Changing an antibody Fv against a secreted protein

The target is a secreted protein, or possibly one domain of it, with this sequence: MTTYVITIPGTFLRDPSDDVRSALVRLLRPADPHHTSLGQQEDLDLLTVNDDNTFSIRLEVTADDSRNAEEDAKRTAASALREAGFAPDEAPLGPATVTGIDNQA

The starting binder is an antibody Fv: VH: EVQLVQSGAEVKKPGESLRISCKGSGYTFNLPRMEWVRQMPGKGLEWMGDIHLLTSSTNYSPSFQGHVTISADKSISTAYLQWSSLKASDTAMYYCARSDYSGTIAFAYWGQGTLVTVSS VL: DIVMTQTPLSLPVTPGEPASISCKSSQSLGGDDDPIQYLTWYLQKPGQSPQLLIYWASDRASGVPDRFSGSGSGTDFTLKISRVEAEDVGVYYCQNGFTKVPTFGQGTKLEIK

Computed backbone of the complex, before any changes:
């Protein structure tokens, strides 16, 4: 079982308010990469929103392999977005990518 | 375990008001949305609308906007579907449903249904 | 609103034989850069509430037998049953899971002949 840092890009097609951004961070916080030595070492942000409304979500996921980690991370991101009030077509996600591996015992 | 328990069957006359309920239990922290689905006798499923149980924010299908009211009482994890003036065409089975925690719009949990019969 | 069109509407099947149901959407059910296809399948057995079978076009819900499989992308989706059993009778619905208004297809009634 391996801990991965997964990066999931996306685009807000409806502008998120500051309150919505805060709610997203709160919903995603249990998987915050700052809870790993890799995430702390790189000071990785859980949610980054750019001026063009593109965003990146960075999550820590423990799974048997990278494919399961990517699927679990997408599900976590999709759940948080839905909970914050975004249907899939209002904040479409791009492909998940492994951007860190932290092999813990 | 997630469970959705709906109020009992109703027999009503045209013009009467009605509120039916759906009580949820076993929810995780992340899954507060409740959906309503109509099924007319012998017909298919029609999504009516949803509500966020914590914020009371609603979305309606255009076909049902202004015809029904969806509301909630978050203190008892209950959603309601309400008519101010029933029509015979409101005769149908009404289901509540809920998405799973995966964040997809896929209704993993369904109530047992409430049969509403409206006849003159 | 996305229109979901199922074919066939009625599907008589001999037990043990395969079955296939088509669902077409009026728009793509996936974002340009999102690899997820937001198409959902349900079964409503006689006298029962609907039950989730497949989500994300191809993922089986918990407890769904592996004789059920989903496929497709964009606007064209298929549900297959490799060997129909008596317990599979009922009405099958596809659903748009991509937009805020998650419309259903009109249903396909699967019957044992």
């Amino acid at each position: 079982m391996t801990t991965y840092v997964i990066t999931i890009p996306g685009t807000f097609l409806r502008d998120p308010s500051d309150d919505v951004r805060s709610a997203l961070v709160r919903l995603l916080r249990p998987a915050d990469p700052h809870h790993t030595s890799l995430g702390q070492q790189e000071d990785l942000d859980l949610l980054t929103v750019n001026d063009d409304n593109t965003f990146s979500i960075r999550l820590e996921v423990t799974a048997d392999d990278s494919r399961n980690a990517e699927e679990d991370a997408k599900r976590t991101a999709a759940s948080a977005l839905r909970e914050a009030g975004f249907a899939p077509d209002e904040a479409p996600l791009g492909p998940a990518t492994v951007t860190g591996i932290d092999n813990q015992a | 375990e997630v469970q959705l328990v709906q109020s009992g069957a109703e027999v009503k006359k045209p013009g009467e008001s009605l509120r039916i309920s759906c009580k949820g239990s076993g929810y995780t922290f992340n899954l507060p949305r409740m959906e309503w689905v109509r099924q007319m006798p012998g017909k298919g499923l029609e999504w009516m609308g949803d509500i966020h149980l914590l914020t009371s924010s609603t979305n309606y299908s255009p076909s049902f906007q202004g015809h029904v009211t969806i509301s909630a009482d978050k203190s008892i994890s209950t959603a309601y579907l309400q008519w101010s003036s029933l029509k015979a065409s409101d005769t149908a089975m009404y289901y509540c449903a809920r998405s799973d925690y995966s964040g997809t719009i896929a209704f993993a949990y369904w109530g047992q249904g409430t049969l509403v019969t409206v006849s003159s | 609103d996305i229109v979901m069109t199922q074919t066939p509407l009625s599907l008589p099947v001999t037990p043990g034989e395969p079955a296939s149901i088509s669902c077409k959407s009026s728009q793509s059910l996936g974002g340009d850069d999102d690899p997820i296809q937001y198409l959902t399948w349900y079964l409503q057995k006689p006298g029962q509430s609907p039950q989730l079978l497949i989500y994300w076009a191809s993922d089986r819900a918990s407890g769904v037998p592996d004789r059920f499989s989903g496929s497709g992308s964009g606007t064209d989706f298929t549900l297959k049953i490799s060997r129909v059993e008596a317990e599979d009778v009922g009405v099958y619905y596809c659903q748009n899971g991509f937009t805020k208004v998650p419309t259903f297809g009109q249903g396909t009634k699967l019957e044992i002949k």

Binder residues carry the prefix H: (heavy chain) or L: (light chain), and target residues have none. Numbering runs sequentially along each chain. All structures and binding effects here are computed predictions, not measurements.

The site mixes charged and nonpolar surface. At the start, the target's helical Arg82 forms salt bridges with H:Glu35 and H:Asp50, and Arg75 pairs with L:Asp59. The light chain also covers Lys74, Pro88, Asp89, Glu90 and the loop residue Leu93. Each variant is built on and compared with the working design, the best one so far.

1. With L:Tyr38Leu, predicted binding comes out weaker than for the working design. The CDR-L1 tyrosine lies against Pro88, while the leucine variant has no reliable docked position. Aromatic rings stack well on proline, and the shorter leucine probably cannot supply that surface. Tyrosine stays.

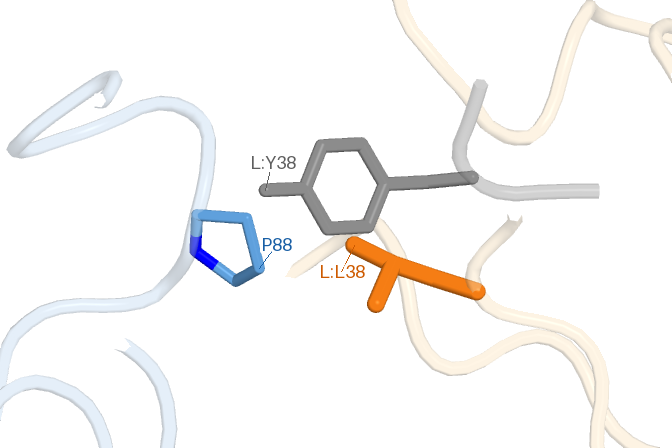
L:Tyr38Leu beside Pro88, with the old side chain gray, the new one orange and target residues blue. Throughout, dashed lines are the polar contacts of just the one model drawn; the description keeps to bonds found in a majority of the models.

2. Swap in H:Arg33Lys + H:Ser102Tyr and the Fv ends up a weaker predicted binder. H:Arg33, in CDR-H1, rests against Arg82 despite their shared charge, and H:Ser102, in CDR-H3, has no lasting contact. The variant cannot be placed with confidence, so its contacts do not reveal which change is responsible. Neither is kept.

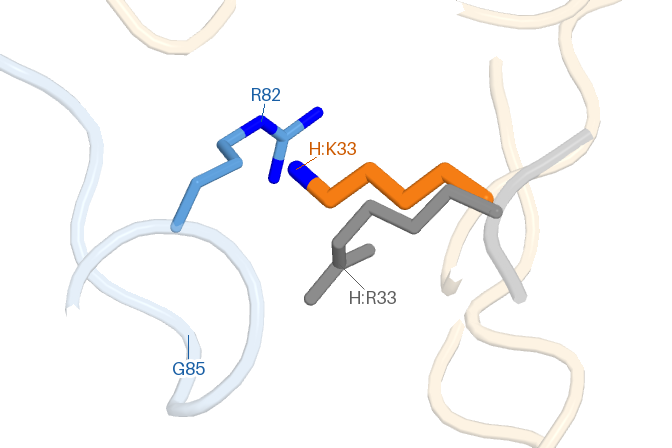
H:Arg33Lys near Arg82 and Gly85, with the variant superposed on the earlier pose.

3. Next to the working design, the L:Asp33Leu + L:Phe98Met variant is predicted to bind worse. L:Asp33 only grazes Leu93, Gly94 and Pro95. L:Phe98, in CDR-L3, covers Pro88 and Asp89 and makes a backbone hydrogen bond with Asp89. A charge and a ring disappear together and the pose becomes uncertain, leaving the cause open. Both are discarded.

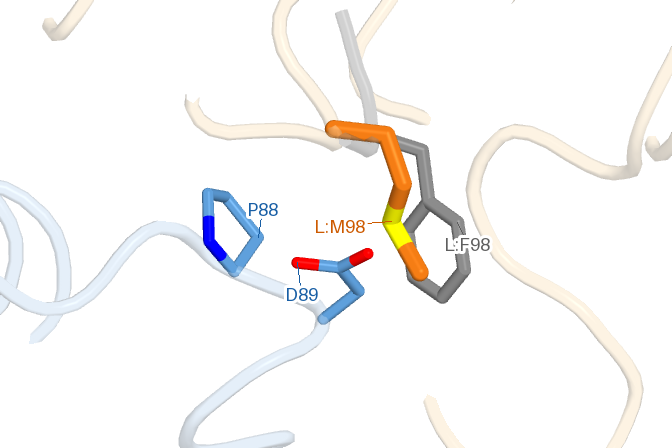
L:Phe98Met beside Pro88 and Asp89.

4. The L:Gly97His variant's predicted affinity increases greatly. Like the glycine, this CDR-L3 histidine only brushes Pro88, but the pose shifts. H:Ser99 gains a hydrogen bond to Glu83, L:Pro35 meets Glu71, and L:Ile36 meets Arg75. The benefit seems indirect: replacing a flexible glycine may reshape the loop and reseat the Fv. This becomes the working design.

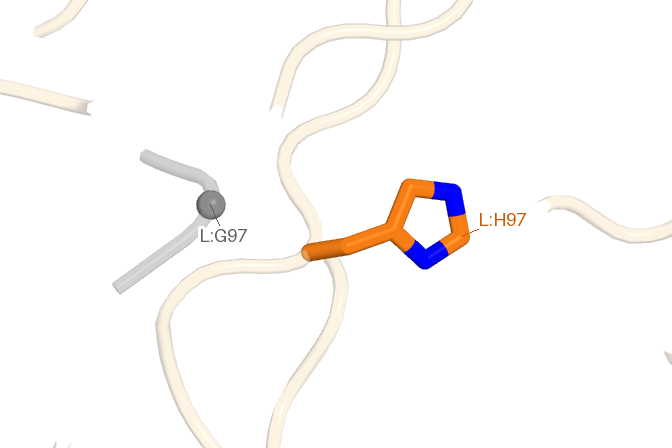
L:Gly97His, with no target residue near enough to be drawn.

5. In the H:Tyr101Ile + L:Trp56Gln variant, modelled recognition of the target is poorer. Isoleucine loses the CDR-H3 tyrosine's contact with Leu27. In CDR-L2, glutamine still lies along Arg75 and adds a hydrogen bond, but lacks tryptophan's broad ring, a good partner for arginine. Losing either aromatic surface could explain the decline, and both are retained.

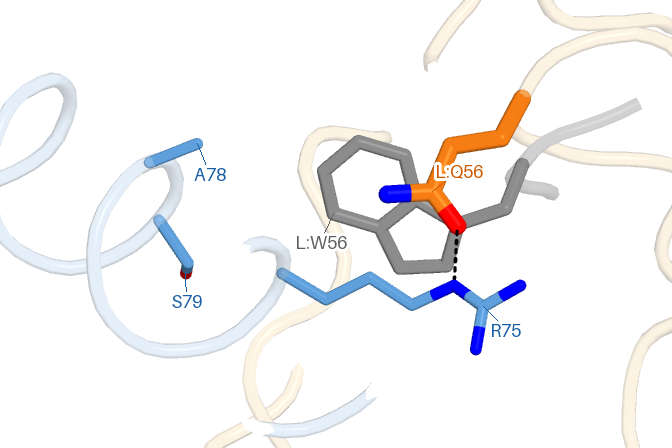
L:Trp56Gln among Arg75, Ala78 and Ser79.

6. Per the model, L:Gly31Tyr + L:Lys100Ser probably boosts affinity. Where glycine made no stable contact, the CDR-L1 tyrosine sits against Pro88 and Pro92 and hydrogen-bonds to the Pro88 backbone. Serine, like the lysine before it, only skims Ala87, Asp89 and Glu90. The new proline packing is a plausible contributor, though neither change is tested alone. Both enter the working design.

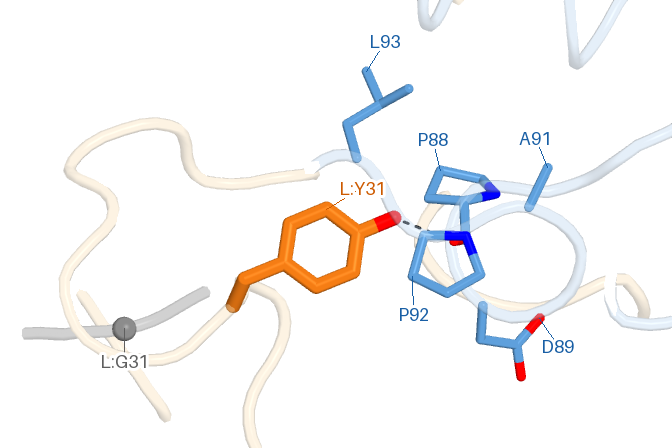
L:Gly31Tyr near Pro88, Pro92 and Leu93, with the earlier binder superposed on the variant's pose.

7. With L:Asp34Asn + L:Phe98Leu, predicted binding comes out far weaker. L:Asp34, in CDR-L1, by now forms a salt bridge with Lys74, which neutral asparagine cannot reproduce. Leucine also removes the ring over Pro88 and Asp89. No dependable pose emerges to separate these effects, and the pair is dropped.

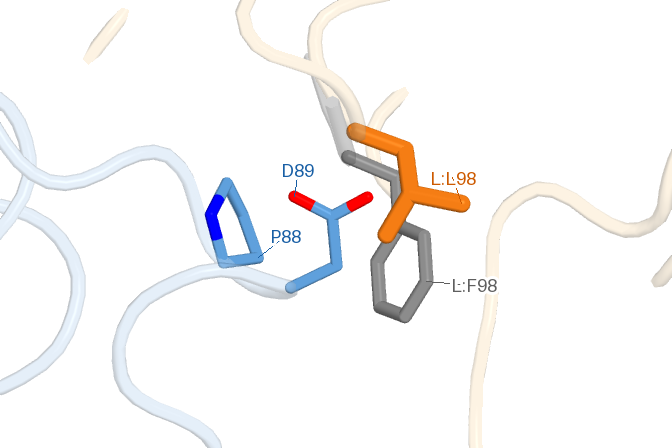
L:Phe98Leu next to Pro88 and Asp89.

8. Swap in L:Asp34Glu + L:Tyr38Glu and the Fv ends up a much weaker predicted binder, with no settled pose. Glutamate keeps the charge that faces Lys74 but lengthens its reach. At L:38, it replaces a ring touching Ala78 and Pro88 with a charge, probably a poor match for that nonpolar patch. The working design stands.

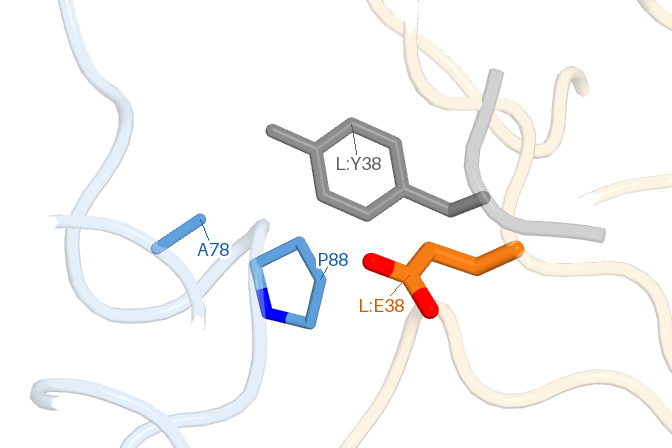
L:Tyr38Glu beside Ala78 and Pro88.

9. Next to the working design, the L:Tyr31Met + L:Pro35Asn variant is predicted to bind about equally well. Methionine keeps the contact with Pro92 but gives up the packing and hydrogen bond at Pro88. Asparagine loses proline's faint touch on Glu71. The tyrosine's hydrogen bond therefore looks dispensable, but the variant offers no gain and is set aside.

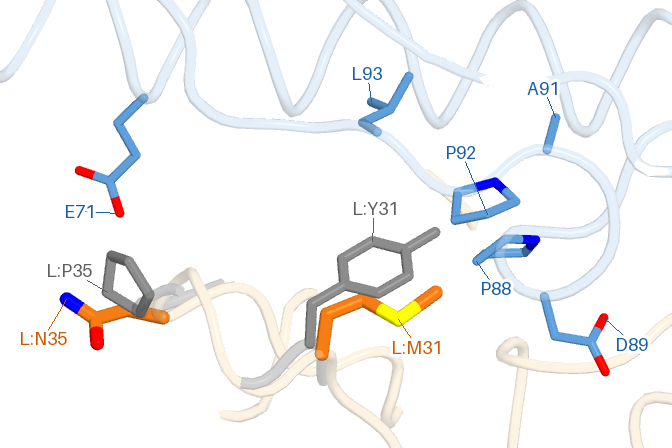
L:Tyr31Met + L:Pro35Asn with Glu71, Pro88 and Pro92.

10. The L:Trp56Tyr + L:Ser100Val variant's computed affinity decreases. Tyrosine stays against Arg75 and hydrogen-bonds to its backbone. Valine, in CDR-L3, meets Glu90 and makes a backbone hydrogen bond to Arg82. These added contacts do not explain the decline, although the smaller ring or a nonpolar group beside an acid may carry a cost. Neither change is adopted.

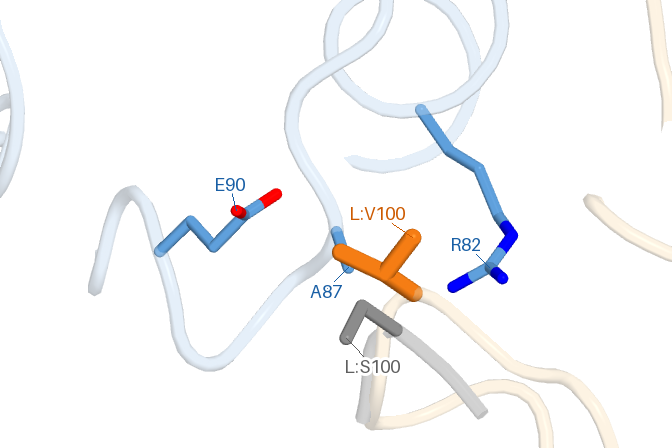
L:Ser100Val near Arg82, Ala87 and Glu90.

11. In the H:Arg33Lys + H:His52Ala variant, predicted recognition improves. Lysine preserves arginine's hydrogen bond to the Arg82 backbone and its packing on Glu83, and adds a backbone hydrogen bond to Glu83. In CDR-H2, alanine gives up histidine's hydrogen bond to the Glu83 backbone and its contact with Ala84. Meanwhile H:Leu31 gains Arg26 and Leu27, and H:Leu54 gains Arg26, so trimming bulk may let the heavy chain settle against that helix. The same lysine appeared in the weaker variant 2, suggesting that context matters. Both changes carry forward.

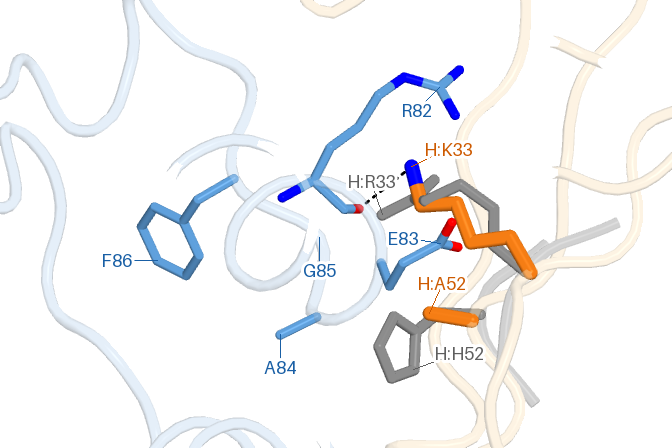
H:Arg33Lys + H:His52Ala beside Arg82, Glu83 and Ala84.

12. Per the model, H:Gly103Phe + L:Tyr38Gln probably lowers affinity. The CDR-H3 glycine lightly touches Arg75 and Ser79, whereas phenylalanine finds no lasting partner. Glutamine keeps Pro88 but loses Ala78, and the salt bridge from H:Asp50 to Arg82 disappears. This fits the earlier preference for tyrosine at L:38, though phenylalanine may share the blame. Both are rejected.

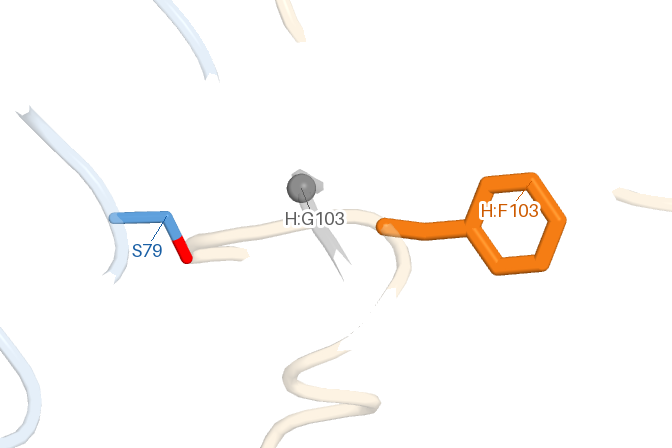
H:Gly103Phe near Ser79.

13. With H:Lys33Tyr, predicted binding comes out far weaker. Tyrosine lies against Glu83 and Gly85 but loses the hydrogen bonds to Arg82 and Glu83. H:Leu31 also leaves Leu27, and H:Leu54 leaves Ala23 and Arg26. Removing the like charge beside Arg82 evidently does not compensate. The position seems to need a slender hydrogen-bond donor, so lysine stays.

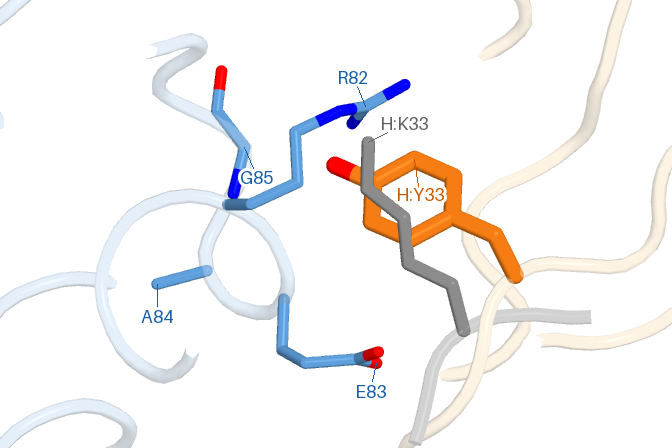
H:Lys33Tyr among Arg82, Glu83, Ala84 and Gly85.

14. Swap in H:Leu54Glu + L:Thr99Pro and the Fv ends up a far weaker predicted binder. The CDR-H2 leucine fits against Ala23, Arg26 and Leu27, and the CDR-L3 threonine against Asp89. Glutamate brings charge to a largely nonpolar patch, while proline may distort the backbone next to L:Phe98. With no trustworthy pose, either explanation remains possible. Neither change is kept.

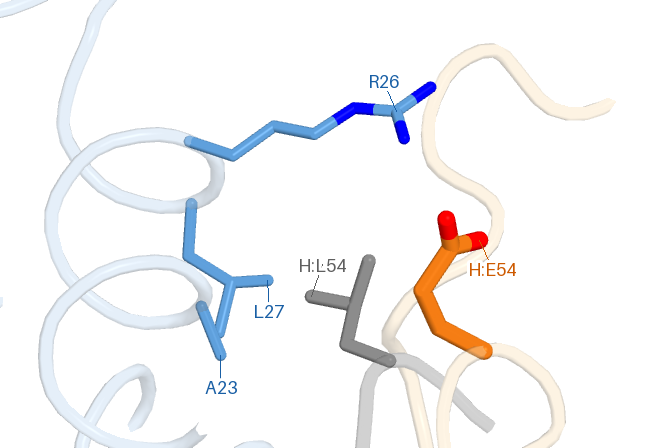
H:Leu54Glu near Ala23, Arg26 and Leu27, with the variant superposed on the earlier pose.

15. Next to the working design, the H:Gly103Thr variant is predicted to bind about as well. Glycine's light contacts with Arg75 and Ser79 vanish, and L:His97 picks up Arg82. Neither threonine nor the earlier phenylalanine engages the target steadily, so this position seems to offer little. Glycine remains.

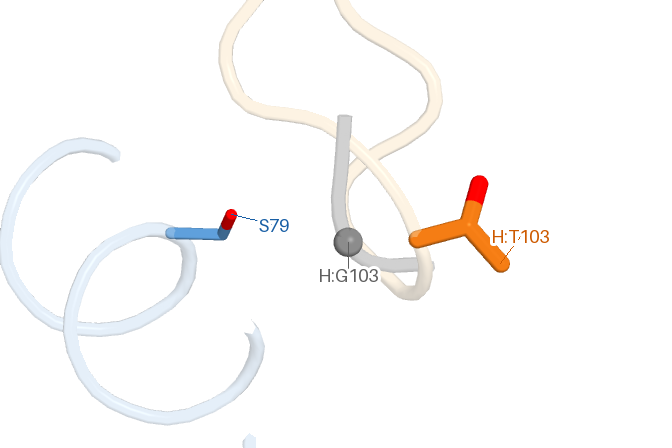
H:Gly103Thr near Ser79.

16. The L:Asp59Tyr + L:Ser100Thr variant's modelled affinity decreases. In CDR-L2, tyrosine trades the salt bridge with Arg75 for packing and a hydrogen bond. Threonine hydrogen-bonds to Glu90, while L:Ile36 loses Glu71. The missing charge pair is a plausible cause, although both variants with a branched residue at L:100 fare worse. The working design is unchanged.

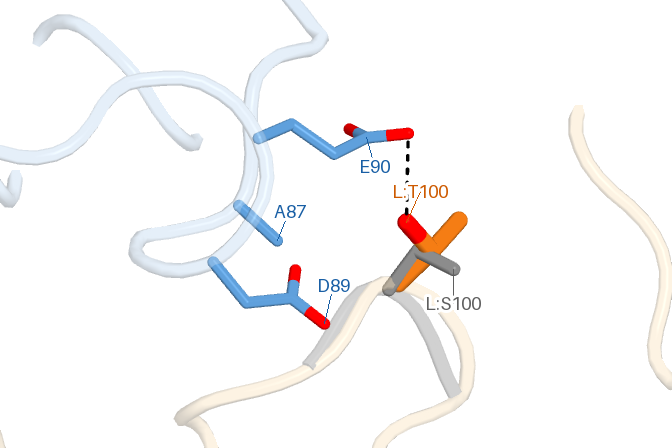
L:Ser100Thr beside Ala87, Asp89 and Glu90.

17. In the H:Thr55Ile + L:Phe98Leu variant, predicted recognition is about equal to that of the working design. Isoleucine touches Asp19 and Val20 from CDR-H2, as threonine does. Leucine loses Pro88 but preserves the packing and backbone hydrogen bond with Asp89, while L:Tyr31 loosens its hold on the prolines. Since leucine is tolerated here, suspicion for variant 7 shifts toward L:Asp34Asn, though the backgrounds differ. The pair is not adopted.

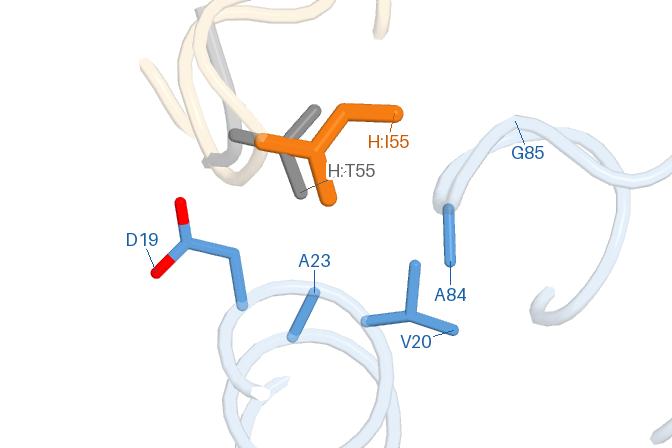
H:Thr55Ile near Asp19, Val20 and Ala23.

The best design is variant 11, carrying H:Arg33Lys + H:His52Ala + L:Gly31Tyr + L:Gly97His + L:Lys100Ser. It has a confidently modelled interface and is predicted to bind far better than the start.

Its sequence is: VH: EVQLVQSGAEVKKPGESLRISCKGSGYTFNLPKMEWVRQMPGKGLEWMGDIALLTSSTNYSPSFQGHVTISADKSISTAYLQWSSLKASDTAMYYCARSDYSGTIAFAYWGQGTLVTVSS VL: DIVMTQTPLSLPVTPGEPASISCKSSQSLGYDDDPIQYLTWYLQKPGQSPQLLIYWASDRASGVPDRFSGSGSGTDFTLKISRVEAEDVGVYYCQNHFTSVPTFGQGTKLEIK

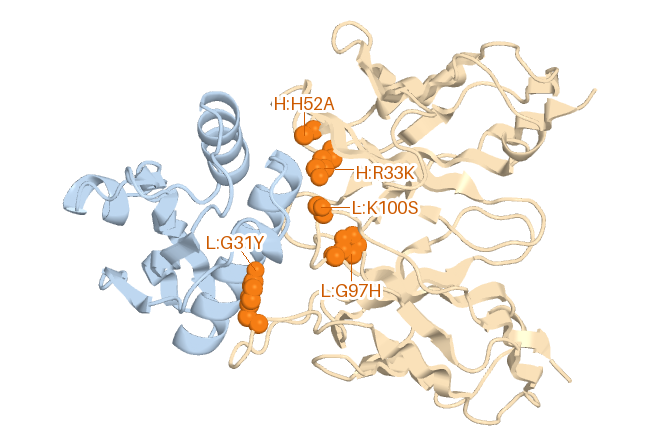
The final complex, with the target pale blue, the binder pale orange and side chains that differ from the start as orange spheres.

The predictions favor acids facing the target's basic residues: H:Glu35 and H:Asp50 at Arg82, L:Asp34 at Lys74, and L:Asp59 at Arg75, with L:Trp56 alongside. They favor nonpolar cover elsewhere, from L:Tyr38 on Ala78 and Pro88, a sizeable L:31 side chain near Pro92, and H:Leu31 and H:Leu54 around Arg26 and Leu27. At L:98, the backbone bond to Asp89 may matter more than the ring.

Around Arg82 and Glu83, the preferred combination is a slender lysine at H:33 with a small H:52, supported by H:Ser99, H:Tyr101 and H:Ile105. Histidine at L:97 gives the clearest single gain, apparently by adjusting the pose.

The predictions argue most directly against tyrosine at H:33 and leucine at L:38. Paired changes also caution against putting charge on the nonpolar patches, altering L:Asp34, L:Trp56 or L:Asp59, branching at L:100, and giving up a ring or salt bridge just to gain a hydrogen bond.